A target arginine partway along a β-strand, with an aspartate two residues before it and a lysine just after, is the most distinctive residue of this site. The target is the CinA C-terminal domain-containing protein from Spirochaetaceae, and the binder is a minibinder of 86 residues. Every structure and every change in binding described here comes from a computational model judging predicted interfaces, not from a laboratory measurement.

Target sequence: MSLDNVQSLIDLCRGKKIRIVTAESCTGGLIGGALTDLSGSSDIFWGGFLTYANEAKSAILGVSEDTLETKGAVSEEVVRQMLDAALVKSGTELSIAVSGVAGPGGGTPEKPVGTVWIGVALKGYAYDIRKYLFDGNRQFVREKTVLTAVKMAENIILNDSCLDSK

Starting binder sequence: MTLEELEQELREEFERALAEAYARFGLEPPPGAFEEIVAAVDAGGTSFQRPDDANLTDREMAELTVYNVFASRLQRLRREYAARQQ

Predicted complex (target, then binder):
Amino acid sequence: MSLDNVQSLIDLCRGKKIRIVTAESCTGGLIGGALTDLSGSSDIFWGGFLTYANEAKSAILGVSEDTLETKGAVSEEVVRQMLDAALVKSGTELSIAVSGVAGPGGGTPEKPVGTVWIGVALKGYAYDIRKYLFDGNRQFVREKTVLTAVKMAENIILNDSCLDSK
Amino acid sequence: MTLEELEQELREEFERALAEAYARFGLEPPPGAFEEIVAAVDAGGTSFQRPDDANLTDREMAELTVYNVFASRLQRLRREYAARQQ
Repeated sequence: MSLDNVQSLIDLCRGKKIRIVTAESCTGGLIGGALTDLSGSSDIFWGGFLTYANEAKSAILGVSEDTLETKGAVSEEVVRQMLDAALVKSGTELSIAVSGVAGPGGGTPEKPVGTVWIGVALKGYAYDIRKYLFDGNRQFVREKTVLTAVKMAENIILNDSCLDSK
Repeated sequence: MTLEELEQELREEFERALAEAYARFGLEPPPGAFEEIVAAVDAGGTSFQRPDDANLTDREMAELTVYNVFASRLQRLRREYAARQQ
């Protein structure tokens, strides 16, 4: 995992007075771990929610039980609800949410091992929610998810700064 | 404002955002990119997918964020405009 990418996100958030909240499932807290691995992140990292089980997603973040039943936890709509709930509960500006199948088990033909939905939302601006299929073992899938989420978060912030130059 | 005027403003924002994303890599964006956004929204989608998203370059990742963000914004603009006409 590249500390340069994480430092870049932290510096960008600090410069724009953006605070980050996370809502993690398959990564088990590794996104928050990456953000806190660098000293001085407490001014931009609010904290996060670790909602590994479906019951936790519902109980902690209020993810719709109907959505969990009909779309599954590894879906665009569950990630969107996680992004929204995290922002509301934290009062922050940027949310990062992930839900996926890290393996080695738990895959289906429709959602094979390595399938991860990753989303970022910038409050009042937009969402970027994408499905990835990562190769490799459980550790590699989780590590790629963290790196990808950090890059997506940086990109959505940079996208919004174009609009600020009006 | 008419819907066409609002979409033209959104197109201009998109073109600036895409150009700035490409400029970070010393490149110019391809022509016709907003038409891809319109086509995707007309088809009911707002999430661009690629078969091997796990191997995207940094430039491709930045580009895809611009596409997804603006597809989502166009869909919302159209829905809100239609609601106001009711």

The arginine is Arg130. Its strand runs from Tyr125 to Phe134 and lies beside a target helix that offers Lys144, Thr148, Lys151, Met152, Asn155, Ile156 and Asn159. In the starting model, the binder's third helix does most of the work. Its Leu64 packs on Arg130, Thr65 and Asn68 hydrogen-bond to Asp128, and Asp58 forms a salt bridge with Lys151. A binder loop reaches the far end of the strand, and the first helix makes a few outlying contacts.

The first step joins two mutations on helix 3, V69H/R73Y. In the parent, Val69 packs on the target's Tyr125, Ala126 and Ile156, and Arg73 packs on Tyr125 and Ala126. For the V69H/R73Y variant, the predicted binding affinity declines. His69 hydrogen-bonds to the backbone of Tyr127 but loses Tyr125 and Ile156, while Tyr73 finds no lasting contact. The whole pose also shifts, so the loss cannot be assigned to either mutation. The parent stays as it was.

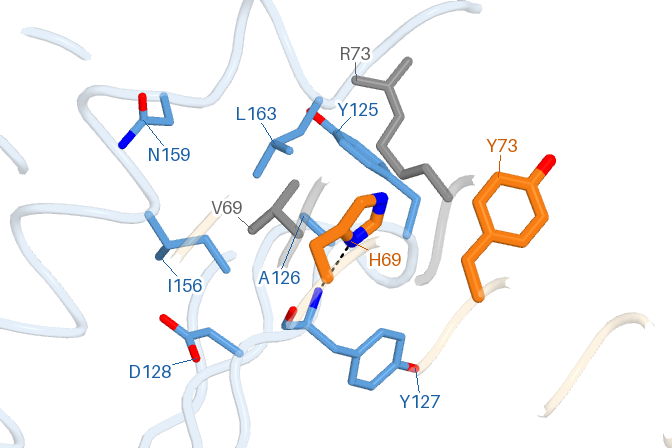
V69H/R73Y near the target's Tyr125, Ala126, Tyr127 and Ile156, with the old side chains gray, the new ones orange and the target's residues blue. These views use one predicted model apiece and draw its polar contacts as dashes; the text counts only contacts that most of the models share.

The next step is A54R, in the binder loop. Ala54 packs on the target's Phe134, and its backbone hydrogen-bonds to Lys144. Carrying A54R, the binder is predicted to bind like the parent. Arg54 gives up both contacts, packs on Leu133 instead and forms a salt bridge with the target's Asp135. The attraction of opposite charges probably offsets what is lost. The parent is unchanged.

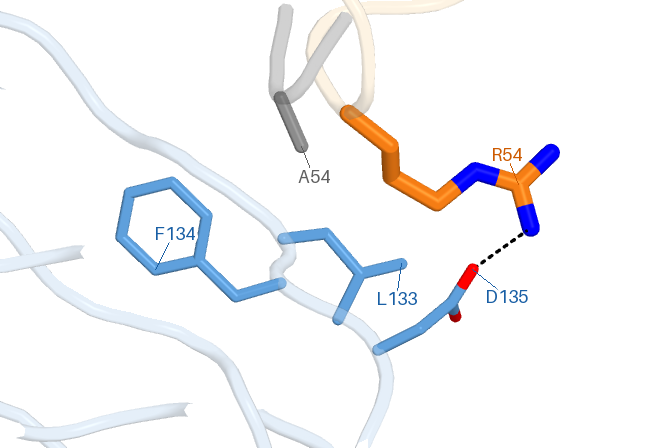
A54R beside the target's Leu133, Phe134 and Asp135.

M61V/V69T changes two positions on helix 3. Met61 lies near the target's Arg130, Tyr132, Thr148, Lys151, Met152 and Asn155 but makes only slight contact, while Val69 fills its place against Tyr125, Ala126 and Ile156. Introducing M61V/V69T is predicted to lower binding to the target by a large margin. The model no longer places the binder reliably, so there are no new contacts to interpret. Threonine is close to valine in size but more polar, which may suit this nonpolar contact less well, though the pair leaves the cause open. The parent is kept.

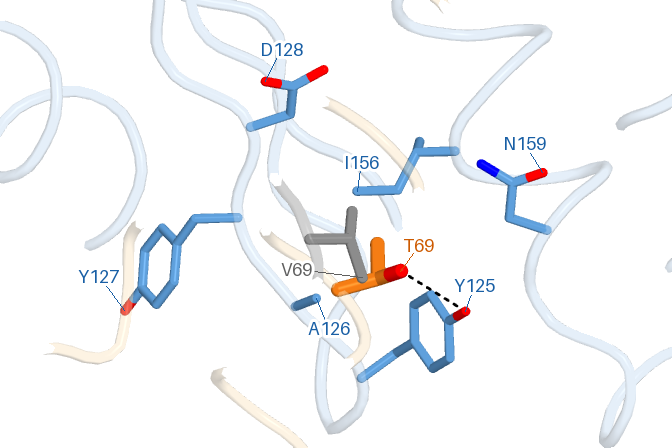
V69T near the target's Tyr125, Ala126 and Ile156.

R24Y/M61Y pairs helix 1 with helix 3. Arg24 packs on the target's Leu158, and Met61 is the lightly used residue just described. For the R24Y/M61Y variant, the predicted binding affinity declines sharply. Tyr24 makes no steady contact, and Tyr61 packs only on Lys151. Nearby, Thr65 loses its hydrogen bond to Asp128 and its packing on Asp128 and Ile156. Those losses probably outweigh new contacts made by the binder's Thr46 and Ser72, but the two mutations cannot be separated. The parent stands.

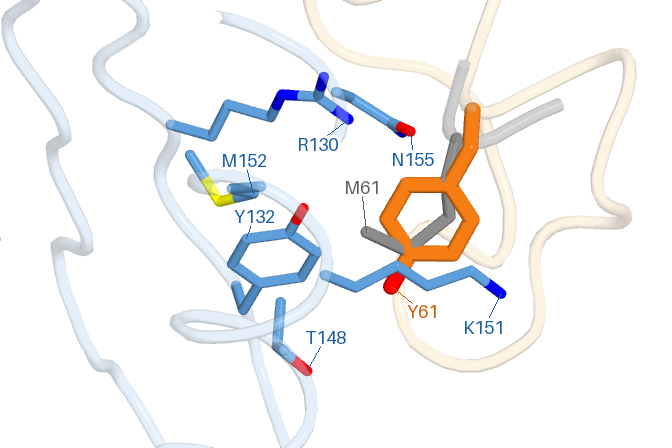
M61Y among the target's Arg130, Thr148, Lys151 and Met152.

V69N tests position 69 alone. The valine it replaces packs on Tyr125, Ala126 and Ile156 of the target. Carrying V69N, the binder is predicted to bind worse than the parent. Asn69 keeps Ala126 and hydrogen-bonds to the backbone of Tyr127, yet it loses Tyr125 and Ile156. A polar side chain likely pays a cost for being buried here that the new hydrogen bond does not repay. The parent remains in place.

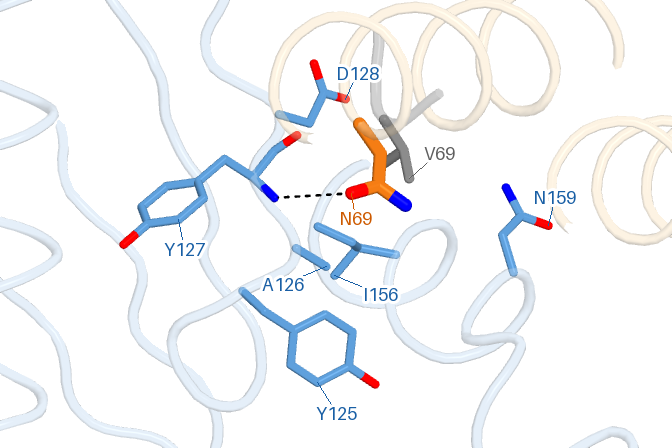
V69N near the target's Tyr125, Ala126, Tyr127 and Ile156.

A54E returns to the loop, where Ala54 packs on the target's Phe134 and hydrogen-bonds through its backbone to Lys144. Introducing A54E is expected to leave binding to the target intact. Glu54 keeps both contacts and adds a side-chain hydrogen bond to the backbone of Asp135. It also sits close to that residue's negative charge, which may cancel the gain, and the binder's Thr65 no longer packs on Asp128. The parent does not change.

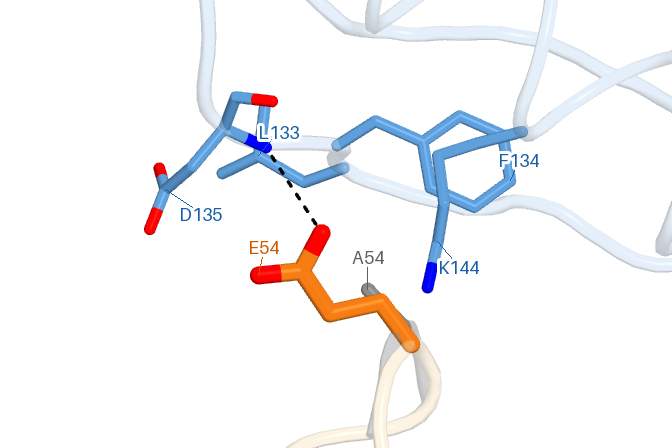
A54E near the target's Phe134, Asp135 and Lys144.

L64E/V69Y alters two nonpolar residues of helix 3. Leu64 packs on the target's Arg130, and Val69 on Tyr125, Ala126 and Ile156. For the L64E/V69Y variant, the predicted binding affinity declines steeply. No dependable placement on the target emerges, so the contacts cannot explain the result. Tyrosine is much larger than valine and may not fit, but the share belonging to Glu64 is unknown. The parent is retained.

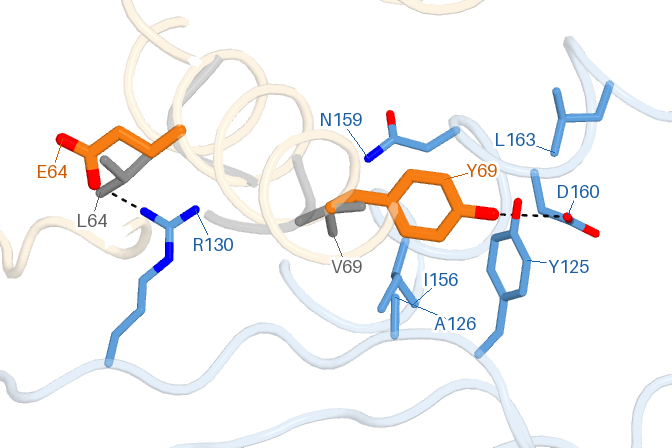
V69Y and L64E near the target's Tyr125, Ala126, Arg130 and Ile156.

M61Q changes position 61 by itself, where Met61 only grazes the target residues around Arg130 and Met152. Carrying M61Q, the binder is predicted to bind like the parent. Gln61 hydrogen-bonds to Arg130 through both its side chain and its backbone. Elsewhere, the binder's Glu13 stops packing on Leu163, and Thr65 on Asp128. The polar gain and these small losses seem to balance. The parent carries on unchanged.

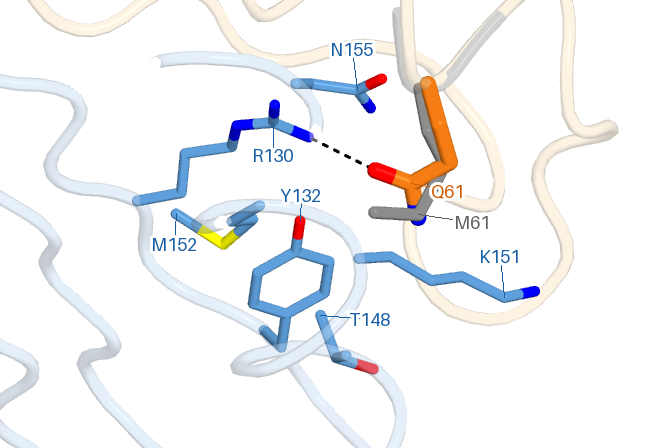
M61Q near the target's Arg130, Thr148, Lys151 and Met152.

E13Q/N68R pairs a helix 1 residue that packs on the target's Leu163 with a helix 3 residue, Asn68, that packs on and hydrogen-bonds to Asp128. Introducing E13Q/N68R is predicted to leave binding to the target intact. Gln13 still packs on Leu163. Arg68 forms a salt bridge with Asp128, hydrogen-bonds to the backbone of Ile129 and packs on Arg130. The nearness of two positive charges may offset the salt bridge. The parent is not replaced.

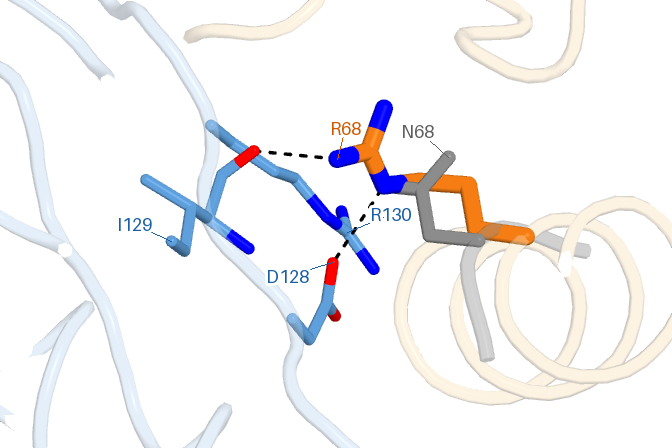
N68R beside the target's Asp128, Ile129 and Arg130.

Q49A/T65Q joins the loop and helix 3. Gln49 lies close to the target's Trp117, Arg130 and Lys131 with little real contact. Thr65 is busier: it hydrogen-bonds to Asp128 and Arg130 and packs on Asp128, Asn155 and Ile156. For the Q49A/T65Q variant, the predicted binding affinity falls a long way. The model gives no trustworthy arrangement of the two proteins. Glutamine is longer than threonine and may crowd a close-fitting spot, but the pair does not isolate it. The parent holds.

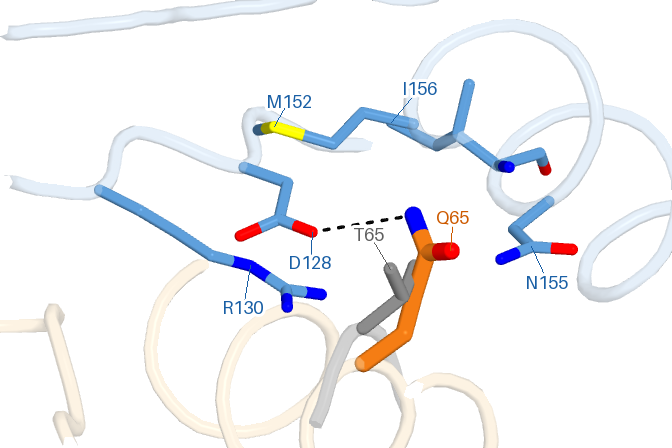
T65Q near the target's Asp128, Arg130, Asn155 and Ile156.

M61F places an aromatic ring at position 61, where Met61 makes only slight contact with the target. Carrying M61F, the binder is predicted to bind better than the parent. Phe61 packs on Arg130, Thr148, Lys151, Met152 and Asn155, and its backbone hydrogen-bonds to Arg130. The binder's Ser72 and Arg76 gain hydrogen bonds to the backbones of Tyr127 and Gly124, although Thr65 loses its packing on Asp128 and Ile156. A large nonpolar ring probably covers this surface better than methionine does. M61F is carried forward in the new parent.

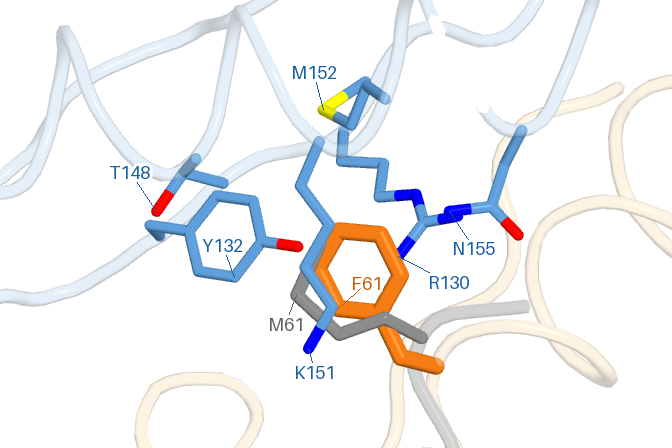
M61F among the target's Arg130, Thr148, Lys151, Met152 and Asn155.

S47W/T65Y introduces two bulky aromatics. Ser47, in the loop, hydrogen-bonds to the backbone of the target's Ile129. Thr65 hydrogen-bonds to Asp128 and Arg130 and packs on Asn155. Introducing S47W/T65Y is predicted to lower binding to the target greatly. The predicted interface becomes too uncertain to read. Both new side chains are far larger than the old ones, so crowding is a plausible reason, at one position or both. The parent still carries M61F alone.

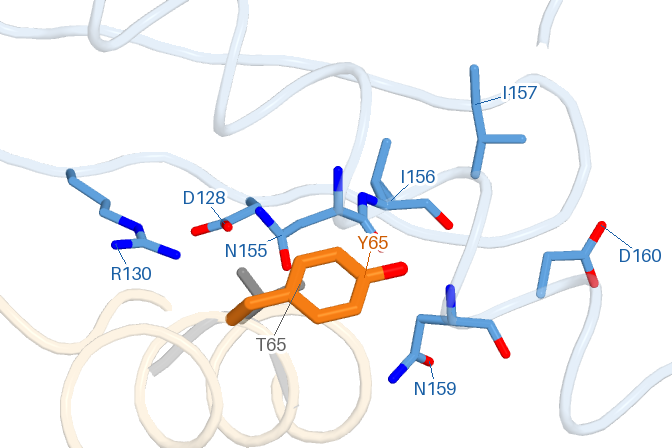
T65Y laid onto the earlier design's pose, near the target's Asp128, Arg130, Asn155 and Ile156.

V69G removes the side chain that packs on the target's Tyr125, Ala126 and Ile156. For the V69G variant, the predicted binding affinity declines sharply. Gly69 keeps only a hydrogen bond between its backbone and that of Tyr127. Thr65 regains packing on Asp128 and Ile156, but this does not make up the difference. The likeliest reason is the missing nonpolar side chain. The parent is unaltered.

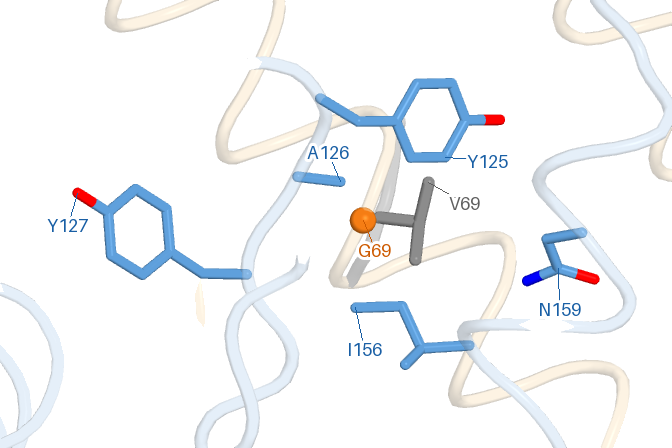
V69G near the target's Tyr125, Ala126, Tyr127 and Ile156.

F61Y/N68Y puts tyrosine at two helix 3 positions. Phe61 packs on Arg130, Thr148, Lys151, Met152 and Asn155 of the target, and Asn68 packs on and hydrogen-bonds to Asp128. Carrying F61Y/N68Y, the binder is predicted to bind far worse than the parent. Tyr61 hydrogen-bonds to Thr148 but packs only on that residue and Lys151. Tyr68 packs on Arg130 and leaves Asp128 without its partner. Contacts from the binder's Ser47, Ala54 and Leu64 weaken too. Lost nonpolar and polar contacts both probably matter, in unknown proportion. The parent stays.

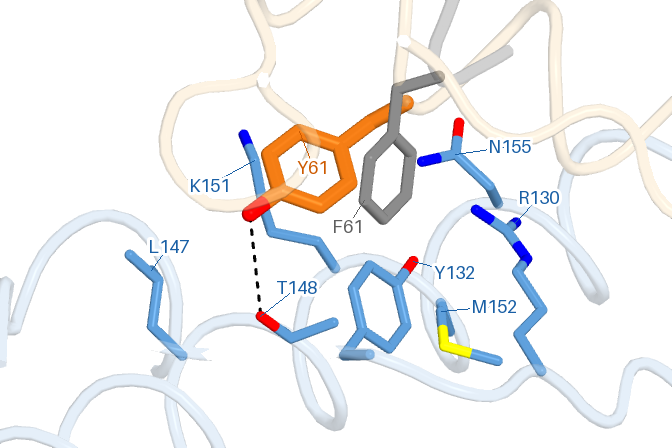
F61Y near the target's Arg130, Thr148, Lys151, Met152 and Asn155.

S47T/D53Q makes two modest changes in the loop. Ser47 hydrogen-bonds to the backbone of the target's Ile129, and Asp53 packs on Tyr132. Introducing S47T/D53Q is predicted to raise binding to the target. Thr47 keeps its hydrogen bond, adds one to Glu76 and packs on Trp117. Gln53 still packs on Tyr132 and hydrogen-bonds to the backbone of Lys131. Threonine keeps serine's hydroxyl and adds a methyl group, which may help it touch Trp117, but the two mutations share the credit. Both join M61F in the parent.

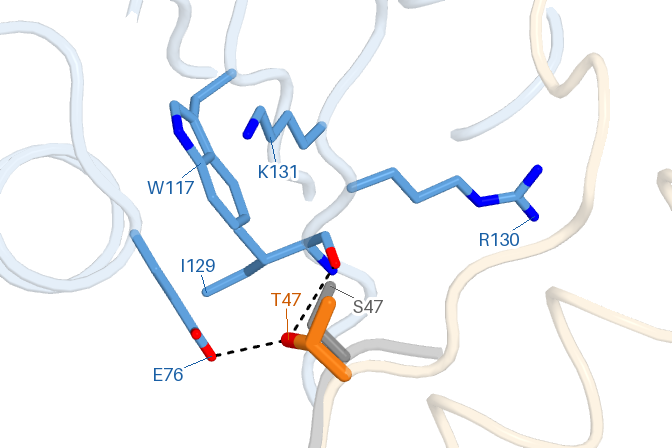
S47T near the target's Glu76, Trp117 and Ile129.

A21V/G45R changes one residue on helix 1 and one in the loop, neither of which steadily touches the target. For the A21V/G45R variant, the predicted binding affinity improves. Val21 and Arg45 still make no steady contact, so the interface does not explain the gain. An effect on the binder's own fold is possible but unproven. Both mutations enter the parent.

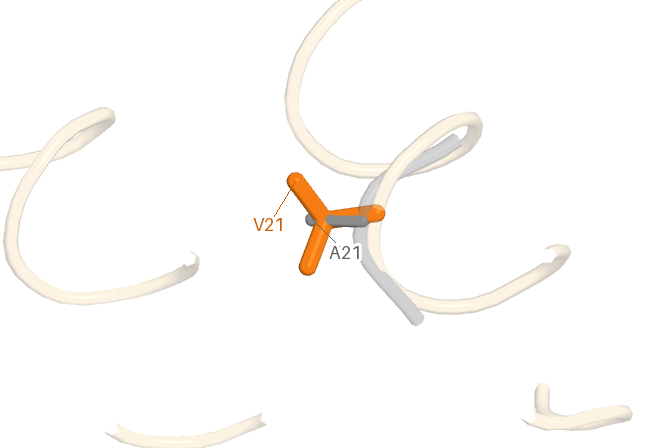
A21V on the binder, with no target residue close enough to be drawn.

T46D/L64A joins the loop and helix 3. Thr46 hydrogen-bonds to the target's Glu76 and Arg80, and Leu64 packs on Arg130. Carrying T46D/L64A, the binder is predicted to bind worse than the parent. Asp46 forms a salt bridge with Arg80 but faces the like charge of Glu76, and Ala64 scarcely reaches Arg130. Charge repulsion and a shortened side chain are both plausible causes, and they cannot be separated. The parent is kept.

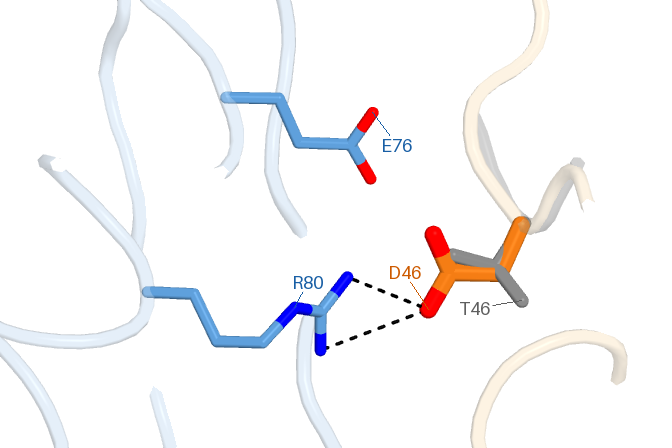
T46D between the target's Glu76 and Arg80.

F61S/F70L trims two aromatics on helix 3. Phe61 packs on the target's Arg130, Thr148, Lys151, Met152 and Asn155, while Phe70 has only a faint touch on Tyr125 and Asn159. Introducing F61S/F70L is predicted to lower binding to the target. Ser61 hydrogen-bonds to Arg130 but loses all of the packing, and Leu70 makes no steady contact. The small, polar serine probably cannot replace the ring's broad contact, though F70L may contribute. The parent is unchanged.

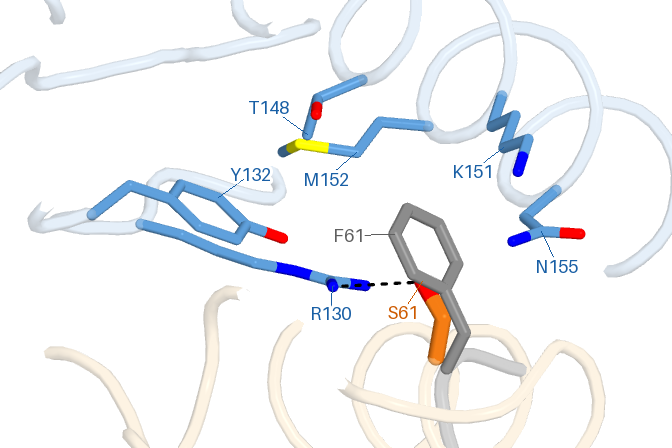
F61S near the target's Arg130, Thr148, Lys151, Met152 and Asn155.

The overall best design therefore carries M61F, S47T/D53Q and A21V/G45R, and its predicted binding is far better than that of the starting design.

Final binder sequence: MTLEELEQELREEFERALAEVYARFGLEPPPGAFEEIVAAVDAGRTTFQRPDQANLTDREFAELTVYNVFASRLQRLRREYAARQQ

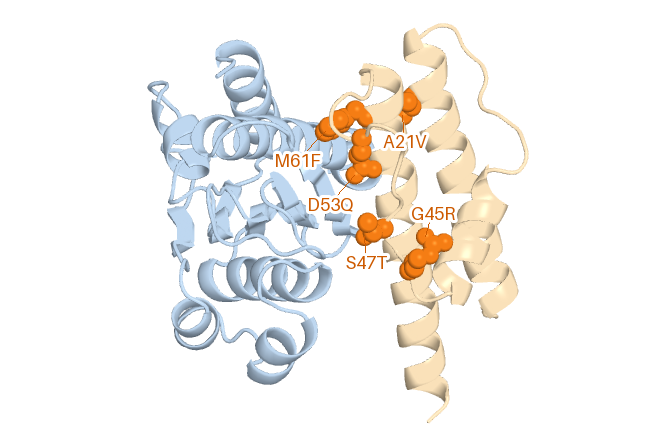
The whole final complex, with the target pale blue, the binder pale orange and the side chains that differ from the start shown as orange spheres.

The predictions favor a binder that lays one helix along the target's strand and neighboring helix. At position 61 they favor a large nonpolar ring over Arg130, Thr148, Lys151, Met152 and Asn155; glutamine merely matches methionine, and the tyrosine, valine and serine variants, each tested with a partner, fare worse. Position 69 wants a compact nonpolar side chain against Tyr125, Ala126 and Ile156. Asparagine and glycine, each tested alone, lose binding there, and the histidine, threonine and tyrosine pairs also fall. Position 65 appears to need a small residue that can hydrogen-bond to Asp128 and Arg130, since both pairs with a larger one do badly. Position 68 should keep a polar or positive partner for Asp128, and position 64 probably a nonpolar residue long enough to cover Arg130.

In the loop, threonine at 47 and glutamine at 53 are favored together, for contacts with Glu76, Trp117, Tyr132 and the strand's backbone. A negative charge at 46, near Glu76, looks unwise. Position 54 is tolerant, accepting either charge without predicted gain. The gain from A21V/G45R is a reminder that residues away from the interface can matter for reasons the contacts do not show.